The target is a cupin domain-containing protein.

Target sequence: MTGYFGPIAKQTEKNKFFRQVLYTGKYAQLVVMCLQGGEEIGNEVHEKVDQFFRIEKGKAKFILNGKEEHLVKAEEAAIVPAGTYHNIINASKKEKLLLYTLYTPPNHPDGTVHKNKAEAEEAEKHEHAPKSGWAKIFG

Starting nanobody binder, numbered sequentially: DVQLVESGGGLVQPGGSLRLSCAASESISNFFFLAWYRQGPGEQRELVAVILNDGDSGYADSVKGRFTISRDNAKNMVYLLMSNLRPEDTAVYYCNRLNIDPWGQGTQVTVSS

Co-folded model of the target and the binder:
């Protein structure tokens, strides 16, 4: 099938994996995520990727460059531009956070599934942060 | 919640040195950022040093050349070696995963004659 045409809200709400890639194109990658209560994606930066997020259920706290905070609730969206250090934290200790995200361009290998946070951390343990964004953390 | 417990603070004379320690309740090998902050009396908390999972580090201009952050993933420890201390370095020092709740109690460093 060319492209993606699917029930993205239902697929997001039914997803139980920490991360699951649904579609990888040349310039866009669609991913669904599930964070347990209190879980976080973890501080990271994508030097050349803008990333769109849509919250389907729950509340997410976005922390940009270690200091700028935004609460993003169900049916709301966020875009994190390339070069921005960010963390996304499930703001509830008890309820799941269910979201989908679009990487532009793709960030993960096609077909990636991380069943839980531990698998995601293992897959990412050799990544490096670019030094070009350091001033934003201190500035 | 990850617990981070600071220690190693104390009273030191100007020009002196001190090493702060931060013990984590979980493995720090998966934490992309670890950082030291400080808060002087009546001031807001400020970032003084950060270290990445690959060992790269960065410093606020006010402490460059005097402070060194390091991490020991095997011991779940983060350190801040402070040299050539000045009265203006007097503060409560905190370690954190880059502005993520909860914060520890911190450790007091007092630089005075």
């Amino acid at each position: 099938m060319t492209g993606y045409f699917g029930p993205i809200a239902k697929q997001t709400e039914k997803n139980k994996f920490f991360r699951q890639v649904l579609y990888t194109g040349k310039y866009a990658q669609l991913v669904v995520m599930c964070l347990q209560g209190g879980e976080e994606i973890g501080n990271e930066v994508h030097e050349k990727v803008d990333q769109f997020f849509r919250i389907e259920k729950g509340k997410a706290k976005f922390i940009l460059n270690g200091k700028e905070e935004h609460l993003v609730k169900a049916e709301e969206a966020a875009i994190v531009p390339a070069g921005t250090y960010h963390n996304i934290i499930n703001a509830s200790k008890k309820e799941k956070l269910l979201l989908y995200t679009l990487y532009t361009p793709p960030n993960h290998p096609d077909g990636t599934v991380h069943k839980n946070k531990a698998e995601a951390e293992e897959a990412e343990k050799h990544e490096h942060a670019p030094k070009s964004g350091w001033a934003k953390i201190f500035g | 919640d990850v617990q981070l417990v600071e220690s190693g603070g104390g009273l030191v004379q100007p020009g002196g040195s001190l090493r702060l320690s931060c013990a984590a309740s979980e493995s720090i090998s998966n934490f992309f950022f670890l950082a030291w902050y400080r808060q002087g009396p009546g001031e807001q908390r400020e970032l003084v040093a950060v270290i990445l999972n690959d060992g790269d580090s960065g410093y606020a201009d006010s402490v460059k050349g005097r402070f060194t952050i390091s991490r020991d993933n095997a011991k779940n420890m983060v350190y801040l070696l402070m040299s050539n201390l000045r009265p203006e370095d007097t503060a409560v020092y905190y370690c954190n995963r880059l502005n993520i709740d909860p914060w520890g109690q911190g450790t007091q460093v007092t630089v005075s004659s």

Every structure and binding effect described here is computed, not measured.

Q: The starting binder has no reliably modelled position on the target, so its contacts are unknown. What follows from N to K at position 30, F to L at 33, G to L at 58 and N to H at 99?

A: The mutant scores below the start, which remains the baseline. Its placement is also uncertain, so contacts offer no explanation.

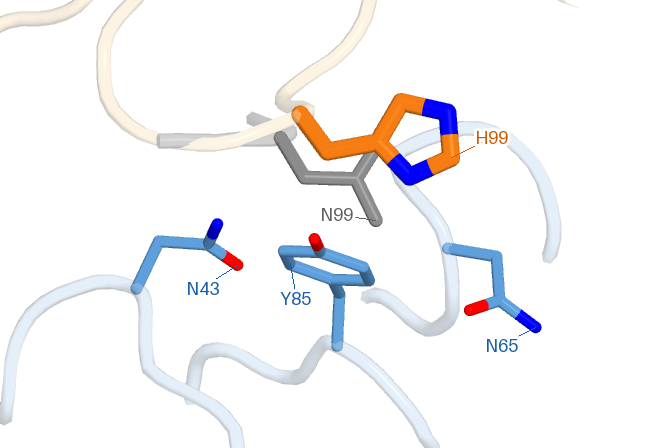
N to H at position 99 near target N43, N65 and Y85, with the old binder overlaid on the new pose (old side chain gray, new orange, target blue). In every panel, a dashed line is a polar contact in that particular model; the discussion ignores those that don't recur across predictions.

Q: What about R to G at position 97 and D to T at 101, two charged CDR3 residues with no established partners?

A: The pair is computed to be unfavorable and is dropped. No dependable binding mode emerges to show why.

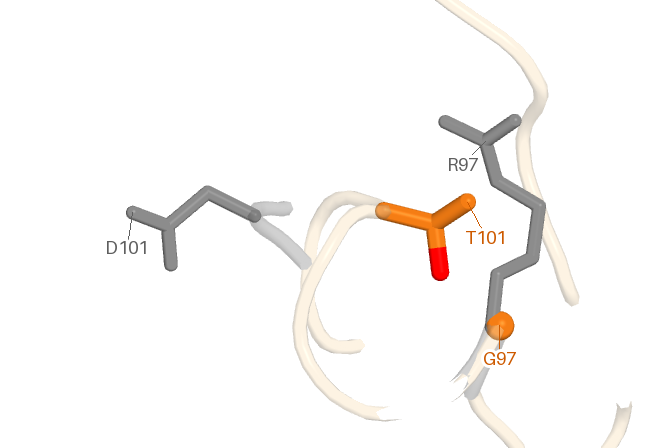
R to G at position 97 and D to T at 101, with the old binder overlaid on the new pose and no target residue close enough to draw.

Q: With contacts still undefined, how do D to S at position 56 in CDR2 and N to Y at 99 in CDR3 fare?

A: They give a predicted loss, and the baseline stands. The complex is again too uncertain to interpret.

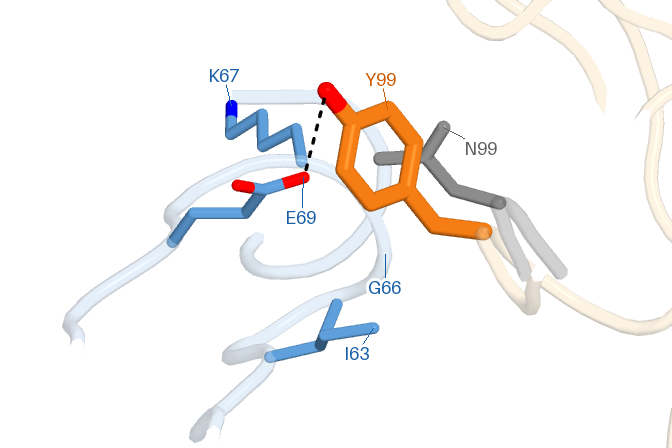
N to Y at position 99, with target I63, G66, K67 and E69.

Q: Binder F32 in CDR1 likewise has no assignable partner. What does F to N at position 32 do alone?

A: It is predicted to improve binding greatly, and the mutant becomes the baseline. The binder now settles into a credible position, with N32 hydrogen-bonding to the backbone of target E127. A small amide probably suits this polar loop better than a phenyl ring.

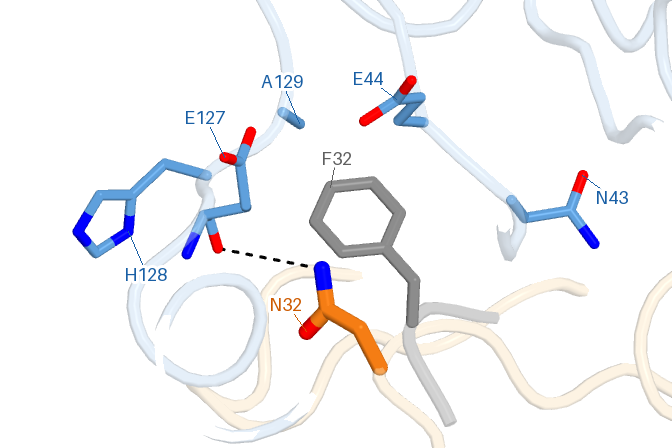
F to N at position 32, with target N43, E44, E127, H128 and A129.

Q: Binder R97 forms a salt bridge with target E40 and a backbone hydrogen bond to target N43. What happens with R to H at position 97?

A: The mutant is predicted to bind far more weakly and is discarded. Its placement becomes unreliable, probably because histidine, shorter and mostly neutral, cannot replace the salt bridge.

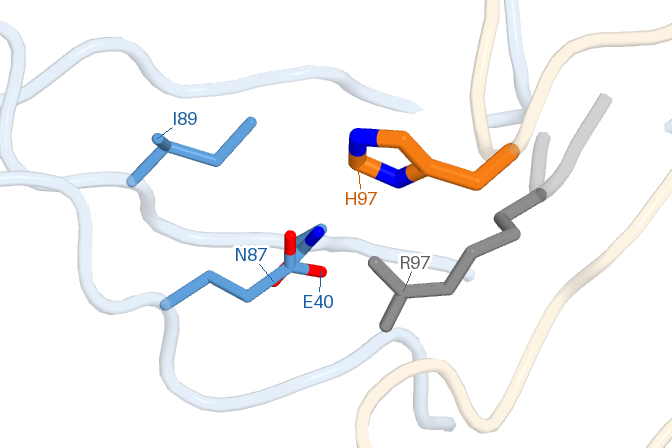
R to H at position 97, with target E40, N87 and I89.

Q: In CDR2, L52 rests against target A129 and W134, while Y59 grazes target F138. What comes of L to H at position 52 with Y to A at 59?

A: A predicted gain results, and both are kept. H52 retains leucine's partners and adds target H128, while A59 still grazes F138. Binder N30 now meets target E121, and binder D54 contacts target A129 and hydrogen-bonds to its backbone. Histidine may seat CDR2 better, though neither substitution is tested alone.

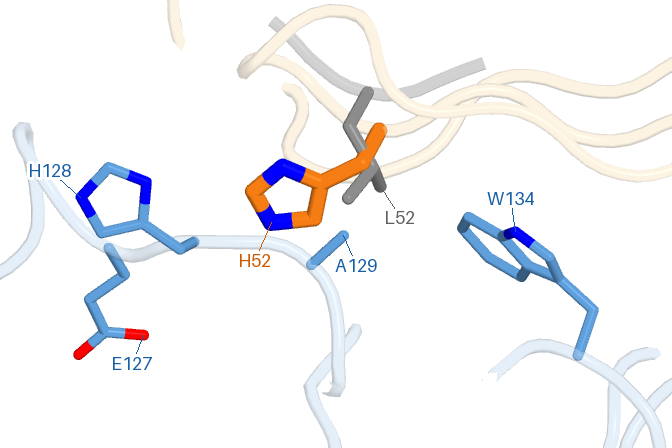
L to H at position 52, with target E127, H128, A129 and W134.

Q: Binder D56 lies against target A129 and W134, and binder R97 pairs with target E40. How about D to S at position 56 and R to W at 97?

A: This mutant scores far below the baseline and is set aside. It has no trustworthy pose. Losing the charge at 97 is a plausible cause, as with histidine, although serine may contribute.

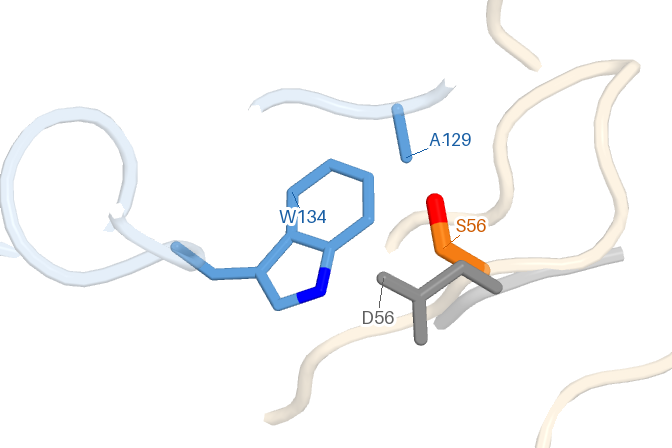
D to S at position 56, overlaid on the earlier pose, with target A129 and W134.

Q: Binder N30 touches target E121, and binder I100 touches target I89. What is the effect of N to R at position 30 and I to V at 100?

A: The pair is computed to be favorable and joins the baseline. R30 makes a salt bridge with E121, on a target helix, while V100 preserves the hydrophobic contact with I89. The added charge pairing is the likelier reason, but it is not isolated.

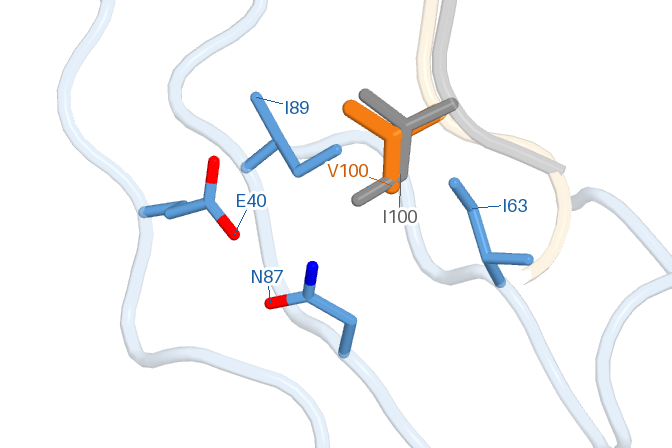
I to V at position 100, with target E40, I63, N87 and I89.

Q: Binder H52 contacts target H128, A129 and W134. Binder N99 touches target I63 and G66 and hydrogen-bonds to E69 and the K67 backbone. What do H to M at position 52 and N to I at 99 do?

A: They are predicted to impair binding severely, and neither stays. M52 loses H128, and I99 keeps its neighbors without the hydrogen bonds. Binder D54 and D56 also release target A129, so a loosened CDR2 may be part of the cost.

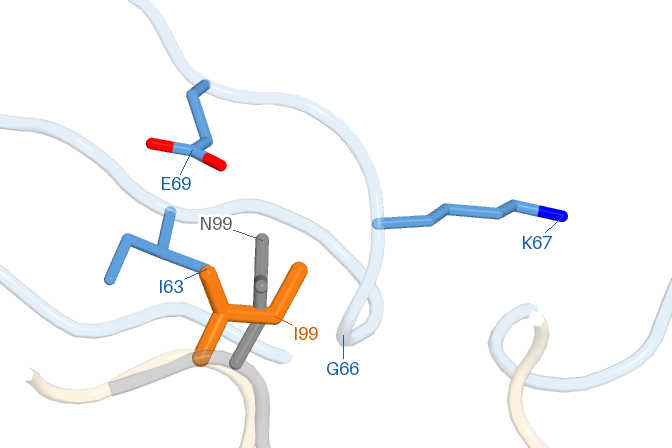
N to I at position 99, with target I63, G66, K67 and E69.

Q: Binder R30 and R97 pair with target E121 and E40, L98 nestles against target N43, G66 and I137, and V100 meets target I89. What follows from R to N at position 30, R to Y at 97, L to T at 98 and V to W at 100?

A: The predicted loss is large, leaving the baseline unchanged. The mutant cannot be placed reliably. Removing both salt bridges could explain this, as could altered CDR3 packing.

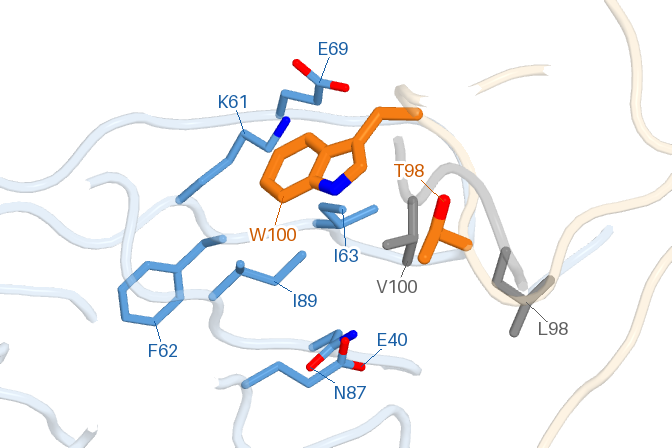
V to W at position 100 and L to T at 98, overlaid on the earlier pose, with target residues including E40, I63 and I89.

Q: Binder H52 sits against target H128, A129 and W134, and binder L98 against target N43, G66 and I137. How do H to Y at position 52 and L to D at 98 fare?

A: They are computed to be strongly unfavorable and are rejected. No clear pose remains. Aspartate may bury a charge where leucine fitted, and tyrosine may crowd the target loop.

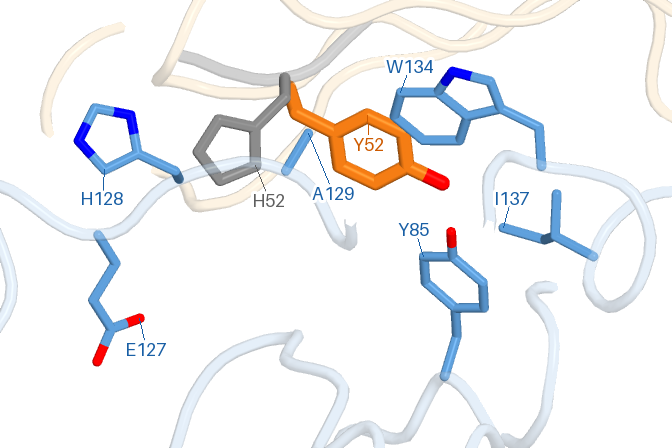
H to Y at position 52, overlaid on the earlier pose, with target residues including H128, A129 and W134.

Q: Binder L34 and N53 lack steady partners, D56 touches target A129 and W134, and N99 engages target I63, G66, K67 and E69. What about L to M at position 34, N to R at 53, D to H at 56 and N to G at 99?

A: The mutant is predicted to bind more tightly, and all four carry forward. R53 reaches target K125, H56 keeps only A129, G99 merely brushes the target, and M34 has no steady contact. Binder N32 gains a hydrogen bond to the target N43 backbone, H52 loses target W134, and binder D101 approaches the like-charged target E69. These mixed changes do not clearly explain the gain, but N99's hydrogen bonds appear dispensable here.

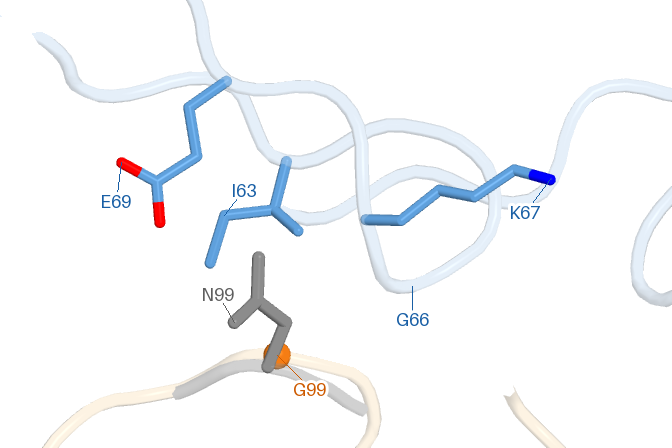
N to G at position 99, with target I63, G66, K67 and E69.

Q: Binder N32 bonds to target N43, the S57 backbone bonds to target W134, A59 skims target F138, and V100 contacts target I89. What results from N to K at position 32, S to T at 57, A to Y at 59 and V to G at 100?

A: The mutant scores below the baseline and is not kept. This is despite salt bridges from K32 to target E44, E124 and E127. Contacts at 57 and 59 are unchanged, while G100 scarcely reaches target I63 and I89. Losing valine's packing or asparagine's hydrogen bond may outweigh the new charge pairs.

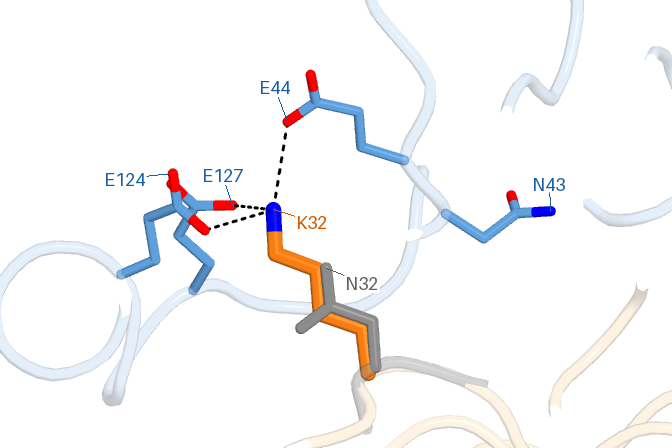
N to K at position 32, with target N43, E44, E124 and E127.

Q: Binder R30 pairs with target E121, and binder H52 touches target H128 and A129. What do R to K at position 30 and H to W at 52 bring?

A: They are predicted to impair binding, so the baseline holds. K30 loses the salt bridge. W52 adds target E127 and P130, but binder D54 loses H128 and A129, including its hydrogen bond. Lysine's shorter reach or displacement of D54 by the bulky ring could be responsible.

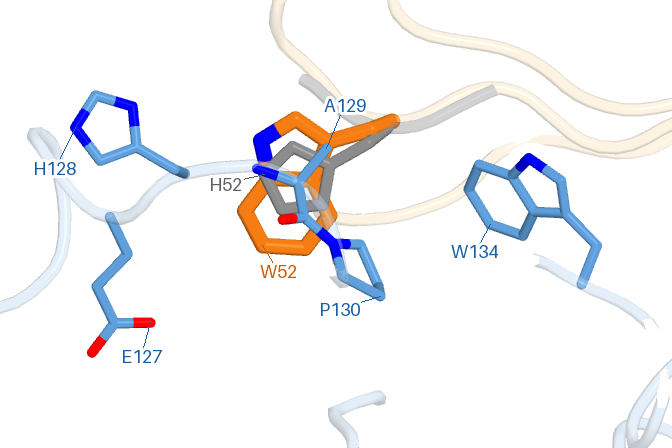
H to W at position 52, with target E127, H128, A129, P130 and W134.

Q: Binder N32 bonds to target N43, and F33 fits against target N43, Y85, P130 and W134. Binder H52 meets target H128 and A129, while G58 brushes target W134 and F138. How do N to D at position 32, F to M at 33, H to K at 52 and G to S at 58 fare?

A: A large predicted loss rules them out. D32 has no steady partner, M33 keeps only Y85 and W134, and K52 shifts to W134. Although S58 sits closer against W134 and F138, binder D54 and D56 lose target A129. Both CDR1 and CDR2 probably fit less well.

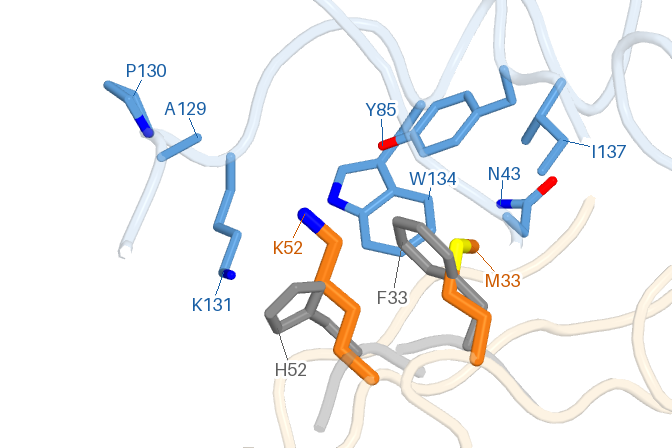
F to M at position 33 and H to K at 52, with target residues including N43, Y85, P130 and W134.

The best design overall scores far above the start and carries the new residues R30, N32, M34, H52, R53, H56, A59, G99 and V100.

Final sequence: DVQLVESGGGLVQPGGSLRLSCAASESISRFNFMAWYRQGPGEQRELVAVIHRDGHSGAADSVKGRFTISRDNAKNMVYLLMSNLRPEDTAVYYCNRLGVDPWGQGTQVTVSS

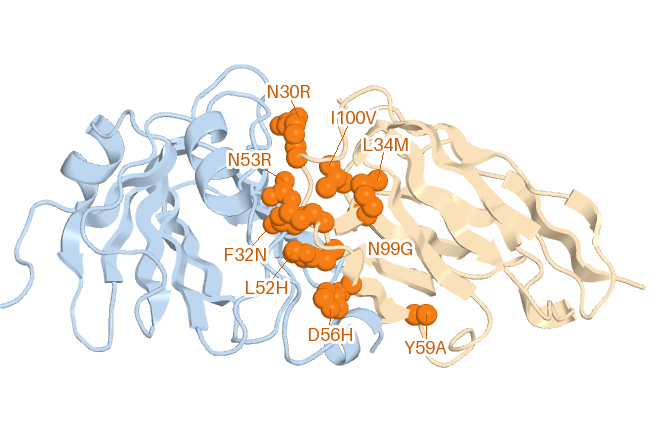
The final complex, with the target pale blue, the binder pale orange and side chains that differ from the start as orange spheres.

The predictions most clearly favor a small, neutral amide at binder position 32 and an arginine at 97 facing target E40, each supported by a single substitution. Combined substitutions suggest arginine at 30 for target E121, and histidine at 52, the only residue tried there that accompanies binder D54's hydrogen bond to target A129.

They also favor hydrophobic packing: aromatic F33 against target Y85, P130 and W134, and aliphatic L98 and V100 against target I137 and I89. Untested binder residues add support, with L47, V50 and A60 around target F138, Y37 bonding to the target G66 backbone, and D1 and D101 pairing with target K93 and K61.

The predictions argue against replacing R97 and, less directly, against long or bulky replacements at 52, polar residues at 98 and charge at 32, even when it adds salt bridges.